# Nanobody mutations at a DUF2442 domain interface

The surface this nanobody covers on the DUF2442 domain-containing protein from Methylomarinovum sp. IN45 combines a hydrophobic patch, an acidic stretch of strand and loop, and a helix bearing aromatic and charged side chains. All structures and outcomes here are computed, with no binding measured.

Target sequence: MNRIPRITAVEPCEDFRLKVIFTDGSVRLYDVRPLLELPAFRRLQDPDFFRQVRIEPGGYAVSWNDEADISEYELWRHGVPLSSREHAA

Starting nanobody: QVQLQESGGGLVQAGGSLRLSCAASGTFDSYYHMGWYRQAPGKEREFVATIYGRRTTDYADSVKGRFTISRDNAKNTVYLQMNSLKPEDTAVYYCAVLGSLLGRTADDVDYWGQGTQVTVSS

Co-folded model of the target and the binder:
Amino acid sequence: MNRIPRITAVEPCEDFRLKVIFTDGSVRLYDVRPLLELPAFRRLQDPDFFRQVRIEPGGYAVSWNDEADISEYELWRHGVPLSSREHAA
Amino acid sequence: QVQLQESGGGLVQAGGSLRLSCAASGTFDSYYHMGWYRQAPGKEREFVATIYGRRTTDYADSVKGRFTISRDNAKNTVYLQMNSLKPEDTAVYYCAVLGSLLGRTADDVDYWGQGTQVTVSS
Repeated sequence: MNRIPRITAVEPCEDFRLKVIFTDGSVRLYDVRPLLELPAFRRLQDPDFFRQVRIEPGGYAVSWNDEADISEYELWRHGVPLSSREHAA
Repeated sequence: QVQLQESGGGLVQAGGSLRLSCAASGTFDSYYHMGWYRQAPGKEREFVATIYGRRTTDYADSVKGRFTISRDNAKNTVYLQMNSLKPEDTAVYYCAVLGSLLGRTADDVDYWGQGTQVTVSS
């Protein structure tokens, strides 16, 4: 079935990446850098602001403020599954 | 299995306003990216506006300040408020579900609506 799992944890990483853990236990790495061109996401270029990412209630998105959110759909579809080697490093 | 139905198109004089609606049917248990594209006769379909996930929006430069996209997730409905309309806005407007937050071309669209005609008379 085509349900997208919900977000249980998010960790801001170096190089504007988000490590995202989903309800099915899967882990994906999402690259935010291409979004920094968009007006809504320009503030994320500040690393201190980028690190303030939060999970919205219900696990349907992560957000930084009232204008910038990234849904579970985007994080799942365009996040890259983490390999065991990268996880161990 | 997503079906999109547009409404609200019509004929309006330059400077006027229209509000387009797009009702999505099927199973919507995720925050899909939704948007509007338009196609004038003899031209390729072009990006107009998107609402990504819950509330993040983006607009083509040609419509910024005049058009506003919004969303009512309880009804799975997306709206395009079009103000200060110009003859150059004349086109068929298509509702779309986008596969990517960065989607600005027709190739980035997963599902299309059937289109609604907007005609702006000079």

Numbering runs sequentially along each chain, and residues belong to the nanobody unless marked as the target's. Each mutant is built on the running best and compared with it.

## CDR2 and CDR3

The mutant p.Asp29Glu/p.Arg54Lys/p.Arg55His ranks about level with the start and is not kept. Lys54 preserves the salt bridge to target Glu56, while His55 replaces its own with a hydrogen bond. Both retain backbone hydrogen bonds to target Asp69, which may explain the tolerance. Position 29 stays marginal.

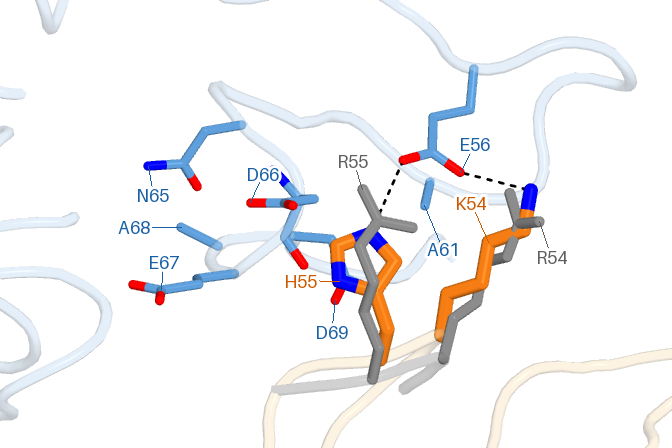
Mutations p.Arg54Lys/p.Arg55His near target Glu56 and Asp69, with old side chains gray, new ones orange and target residues blue. In every panel, a dashed line is a polar contact in that particular model; a bond that most other predictions lack is treated as absent in the text.

With p.Leu98Phe, the ranking hardly moves. Either side chain only grazes target Tyr73, so the ring apparently adds little.

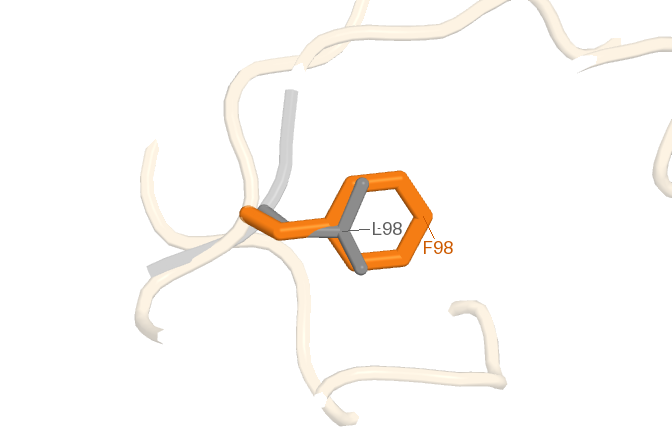
Mutation p.Leu98Phe, with no target residue near enough to draw.

Next, p.Gly99Asn/p.Leu101Tyr also ranks about the same, leaving the start in place. Asn99 keeps the backbone bond to target His78. Tyr101 extends its packing to target Leu38 and Ile70 and hydrogen-bonds to the backbone of target Asp69 and Ser71. However, its backbone bond to target Glu74 disappears, as does Leu102's contact with target Leu35, so gains and losses may cancel.

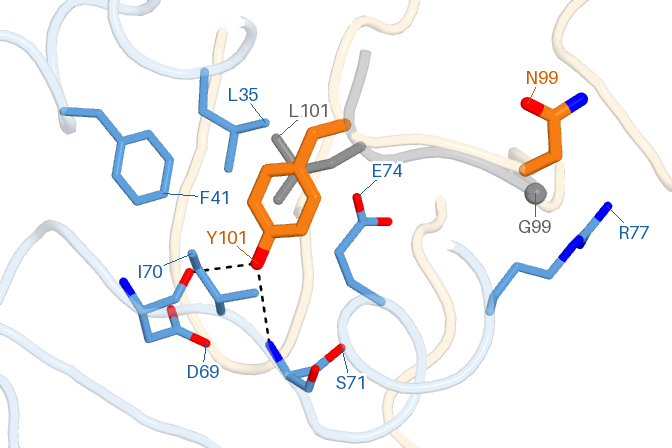
Mutations p.Gly99Asn/p.Leu101Tyr with target Leu35, Phe41 and Glu74.

## CDR1 and CDR3 around the target helix

The mutation p.Tyr32Gln ranks better and gives the new running best. Glutamine lies against target Tyr73 as tyrosine does, and Ser30 loses a hydrogen bond to target Glu72. These contacts do not explain the gain.

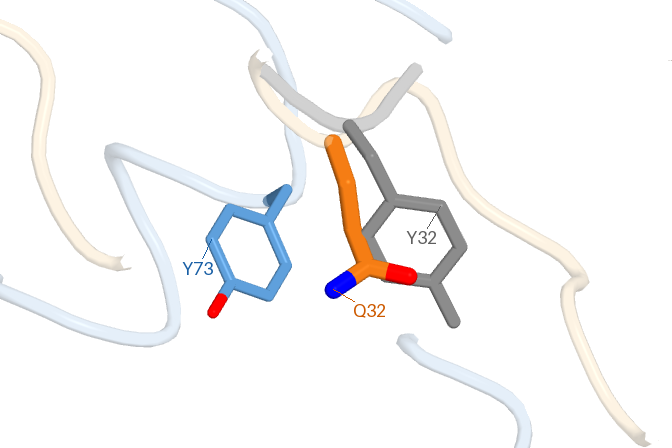
Mutation p.Tyr32Gln beside target Tyr73.

The triple p.Gly99Leu/p.Ser100Glu/p.Leu101Gly ranks far worse, and its placement on the target is unreliable. Removing the leucine that rests on target Leu35, Phe41 and Glu74 is a plausible cause, although the three mutations cannot be separated.

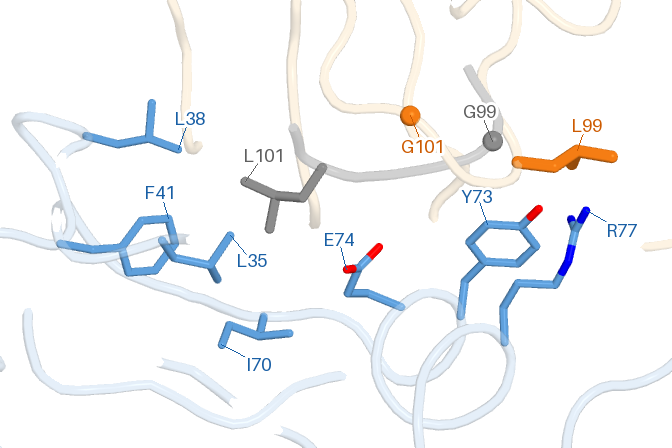
Mutations p.Gly99Leu/p.Leu101Gly laid onto the earlier design's pose, near target Leu35, Phe41 and Glu74.

In CDR1, p.Asp29Tyr/p.Ser30Phe ranks worse. In the running best, Asp29 forms salt bridges with target Arg3 and Arg6, and Ser30 touches target Ile4. The aromatic replacements only brush the surface, and Tyr31 loses its backbone bond to target Glu72. Bulk seems a poor substitute for charge pairing here.

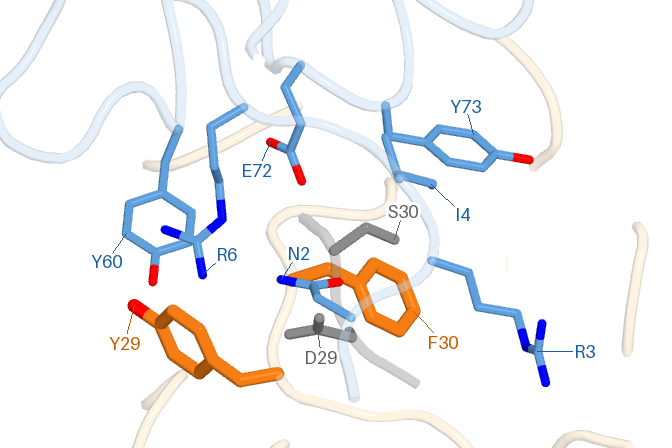
Mutations p.Asp29Tyr/p.Ser30Phe near target Arg3, Ile4 and Arg6.

On its own, p.Asp29Ser ranks worse too. Serine hydrogen-bonds to target Glu72 and meets target Tyr73, but both salt bridges go, along with Tyr31's bond to target Glu72 and Ser100's contact with target His78. This single mutation suggests more directly that the negative charge is useful.

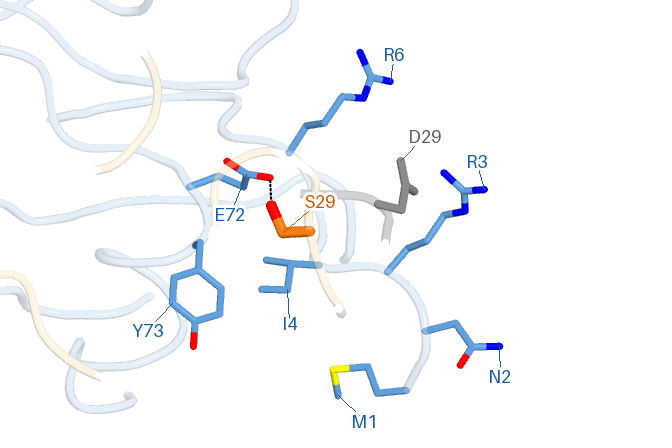
Mutation p.Asp29Ser with target Arg3, Arg6, Glu72 and Tyr73.

The mutant p.Tyr31Arg ranks far worse. Tyr31 sits against target Tyr60 while its backbone bonds to target Ser71 and Glu72; with arginine, no dependable arrangement emerges. The ring probably helps seat the loop in a way a flexible cation cannot, even near acidic residues.

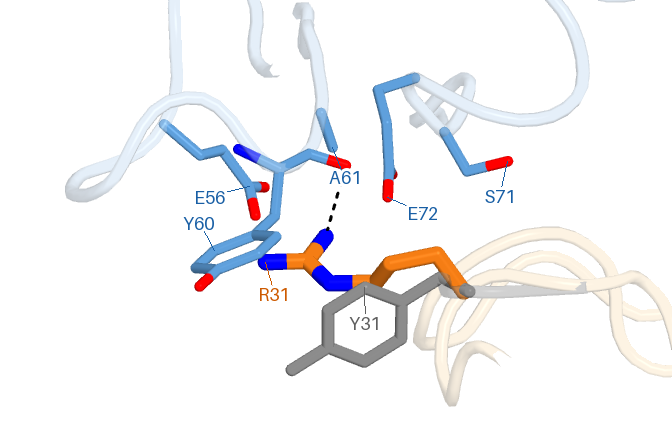
Mutation p.Tyr31Arg near target Tyr60, Ser71 and Glu72.

Combining p.Asp29Asn/p.Gly99Ile/p.Ser100Gly also ranks far worse and leaves the complex uncertain. It removes the charge facing the target arginines and alters both residues touching target His78, any of which could contribute.

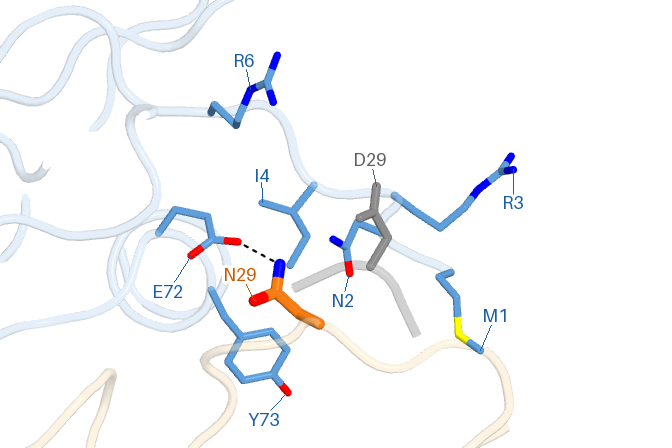
Mutation p.Asp29Asn near target Arg3 and Arg6.

Likewise, p.Tyr31Arg/p.Gly99Arg ranks far worse, with no trustworthy geometry. Losing the ring against target Tyr60 could suffice, given the single mutant, so this says little about Arg99.

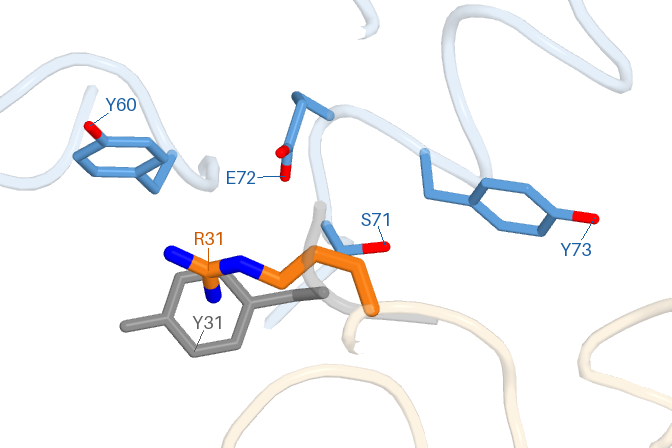
Mutation p.Tyr31Arg with target Tyr60, Glu72 and Tyr73.

## The hydrophobic patch and its neighbors

With p.His33Pro/p.Leu101Ile, the design ranks far better, and both mutations carry forward. Pro33 stays against target Tyr73 but gives up histidine's hydrogen bond to target Glu74. Ile101 keeps leucine's contacts with target Leu35, Phe41 and Glu74. Elsewhere, Gln32 gains a hydrogen bond to target Tyr73, Tyr52 reaches target Leu38, and Thr56 meets target Ala68. Proline and branched isoleucine both restrict backbone freedom and may settle the loops into a closer fit, but neither can be credited alone.

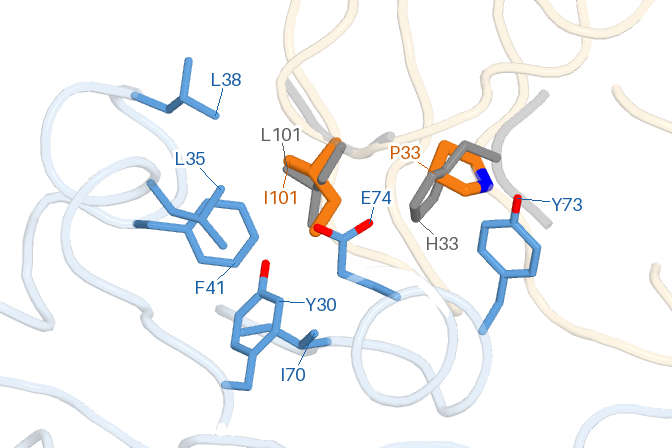
Mutations p.His33Pro/p.Leu101Ile among target Leu35, Phe41, Tyr73 and Glu74.

Against this running best, p.Gln32Trp ranks far worse. Tryptophan still touches target Tyr73 but loses the hydrogen bond. Tyr52's contact with target Leu38 and Ile101's backbone bond to target Glu74 also vanish, although Asp29 gains a salt bridge to target Arg6. Since tyrosine also trails glutamine, large rings seem to fit this position poorly.

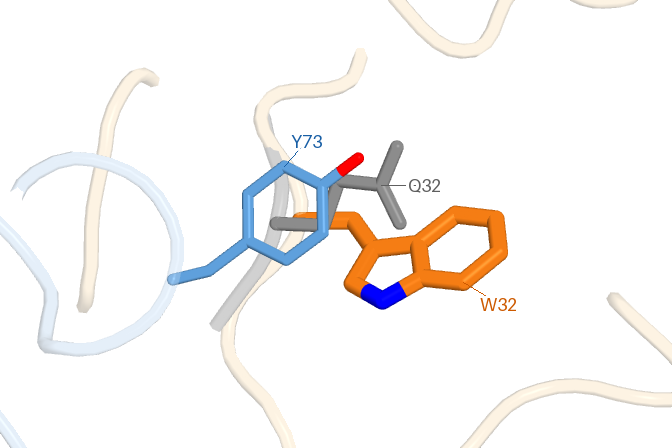
Mutation p.Gln32Trp beside target Tyr73.

The mutation p.Thr56Ser makes little difference to the ranking and is not retained. Serine preserves the hydrogen bonds to target Asp69 and packing against target Phe41, suggesting the methyl group is dispensable here. Contact with target Ala68 and the bridge from Asp29 to target Arg3 are lost, while Asp58 reaches target Pro39.

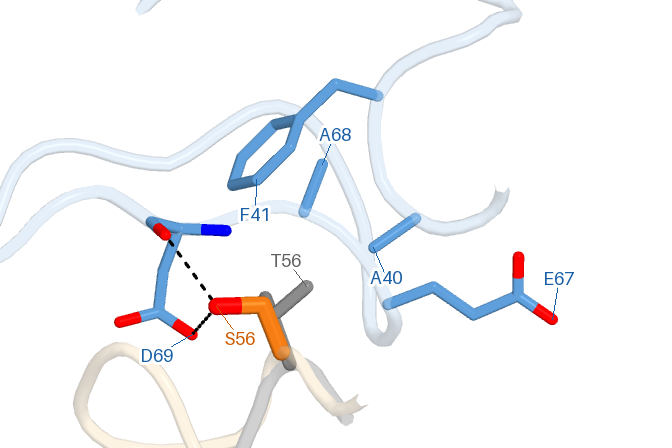
Mutation p.Thr56Ser near target Phe41, Ala68 and Asp69.

In CDR3, p.Ser100Tyr ranks worse. Either residue leans on target His78. Arg55 and Leu102 gain packing, but Tyr52 leaves target Phe41 and Thr56 leaves target Ala68, so the larger ring may shift the overall fit unfavorably.

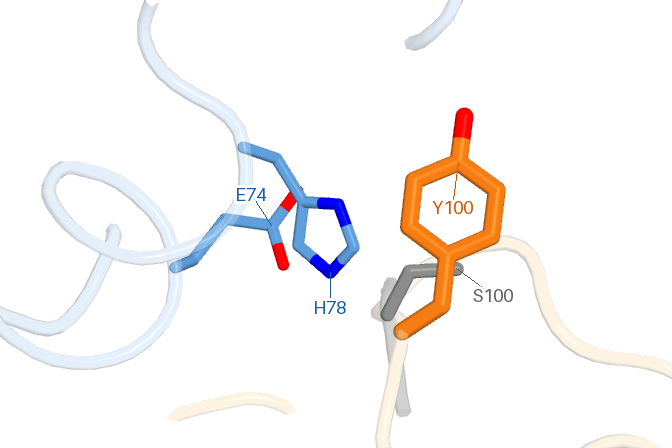
Mutation p.Ser100Tyr beside target Glu74 and His78.

## CDR2 and the edge of CDR1

The triple p.Thr27Val/p.Tyr52Lys/p.Ala106Val ranks better and becomes the running best. Positions 27 and 106 make no lasting target contact before or after, and Lys52 gives up tyrosine's packing against target Leu38 and Phe41. Thr56 loses target Ala68, but Asp29 gains a salt bridge to target Arg6, plus a hydrogen bond and packing with target Tyr60. The benefit may therefore be indirect, and its source among the three is unresolved.

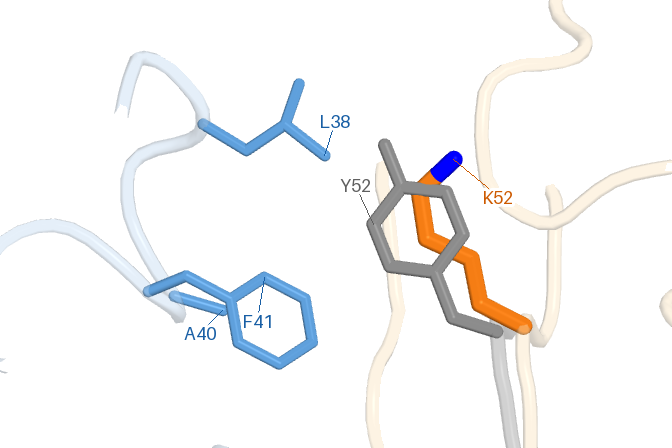
Mutation p.Tyr52Lys near target Leu38, Ala40 and Phe41.

Adding p.Phe28Ile/p.Thr56Ser makes the design rank far worse. Phe28 only skims target Met1, whereas Ile28 settles against target Asn2. Lys52 picks up target Leu38, but Asp29 loses its links to target Arg6 and Tyr60. Ser56 keeps threonine's contacts and is tolerated alone in an earlier background, so suspicion falls on position 28 repositioning CDR1, without proof.

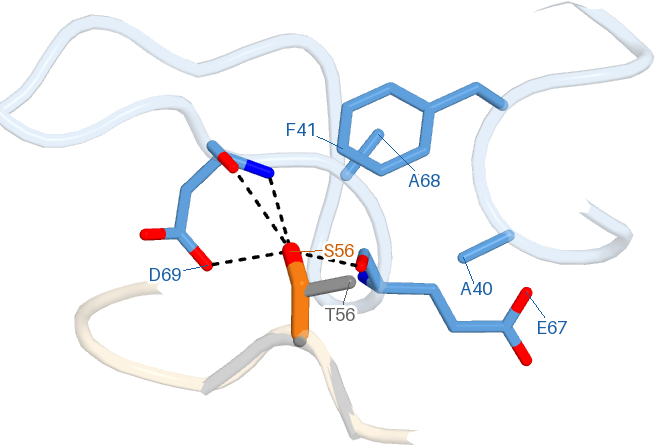
Mutation p.Thr56Ser with target Phe41, Glu67 and Asp69.

## The whole interface

The overall best carries p.Thr27Val/p.Tyr32Gln/p.His33Pro/p.Tyr52Lys/p.Leu101Ile/p.Ala106Val. It ranks far better than the start, and its interface is predicted with confidence.

Final nanobody: QVQLQESGGGLVQAGGSLRLSCAASGVFDSYQPMGWYRQAPGKEREFVATIKGRRTTDYADSVKGRFTISRDNAKNTVYLQMNSLKPEDTAVYYCAVLGSILGRTVDDVDYWGQGTQVTVSS

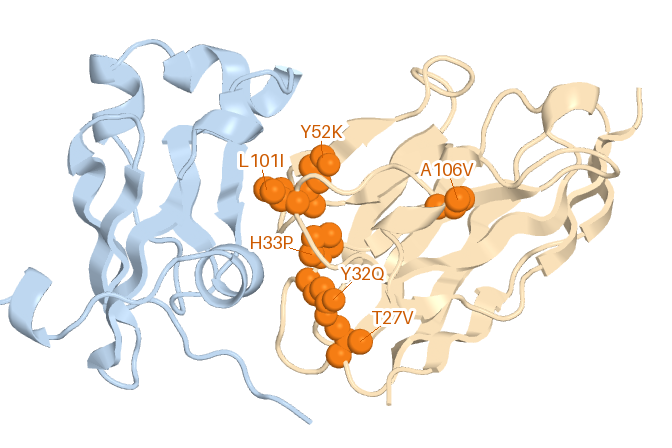
The final complex, with the target pale blue, the binder pale orange and side chains that differ from the start as orange spheres.

In CDR1, the predictions favor an acidic residue at 29 facing target Arg6, tyrosine at 31 against target Tyr60, and glutamine at 32 followed by proline against target Tyr73.

In CDR2, they favor keeping the backbone bonds from positions 54 to 56 to target Asp69, with basic or hydrogen-bonding side chains toward target Glu56 and a small hydroxyl residue at 56. In CDR3, they favor a small residue at 100 by target His78 and hydrophobic side chains at 101 and 102 over target Pro34, Leu35 and Phe41. Ile101 ranks best in partnership with Pro33.

The predictions argue against removing the charge at 29, placing arginine at 31, or putting large rings at 32 or 100. Replacing Phe28 or stripping the side chain from 101 also looks risky, although that evidence comes only from combined mutations.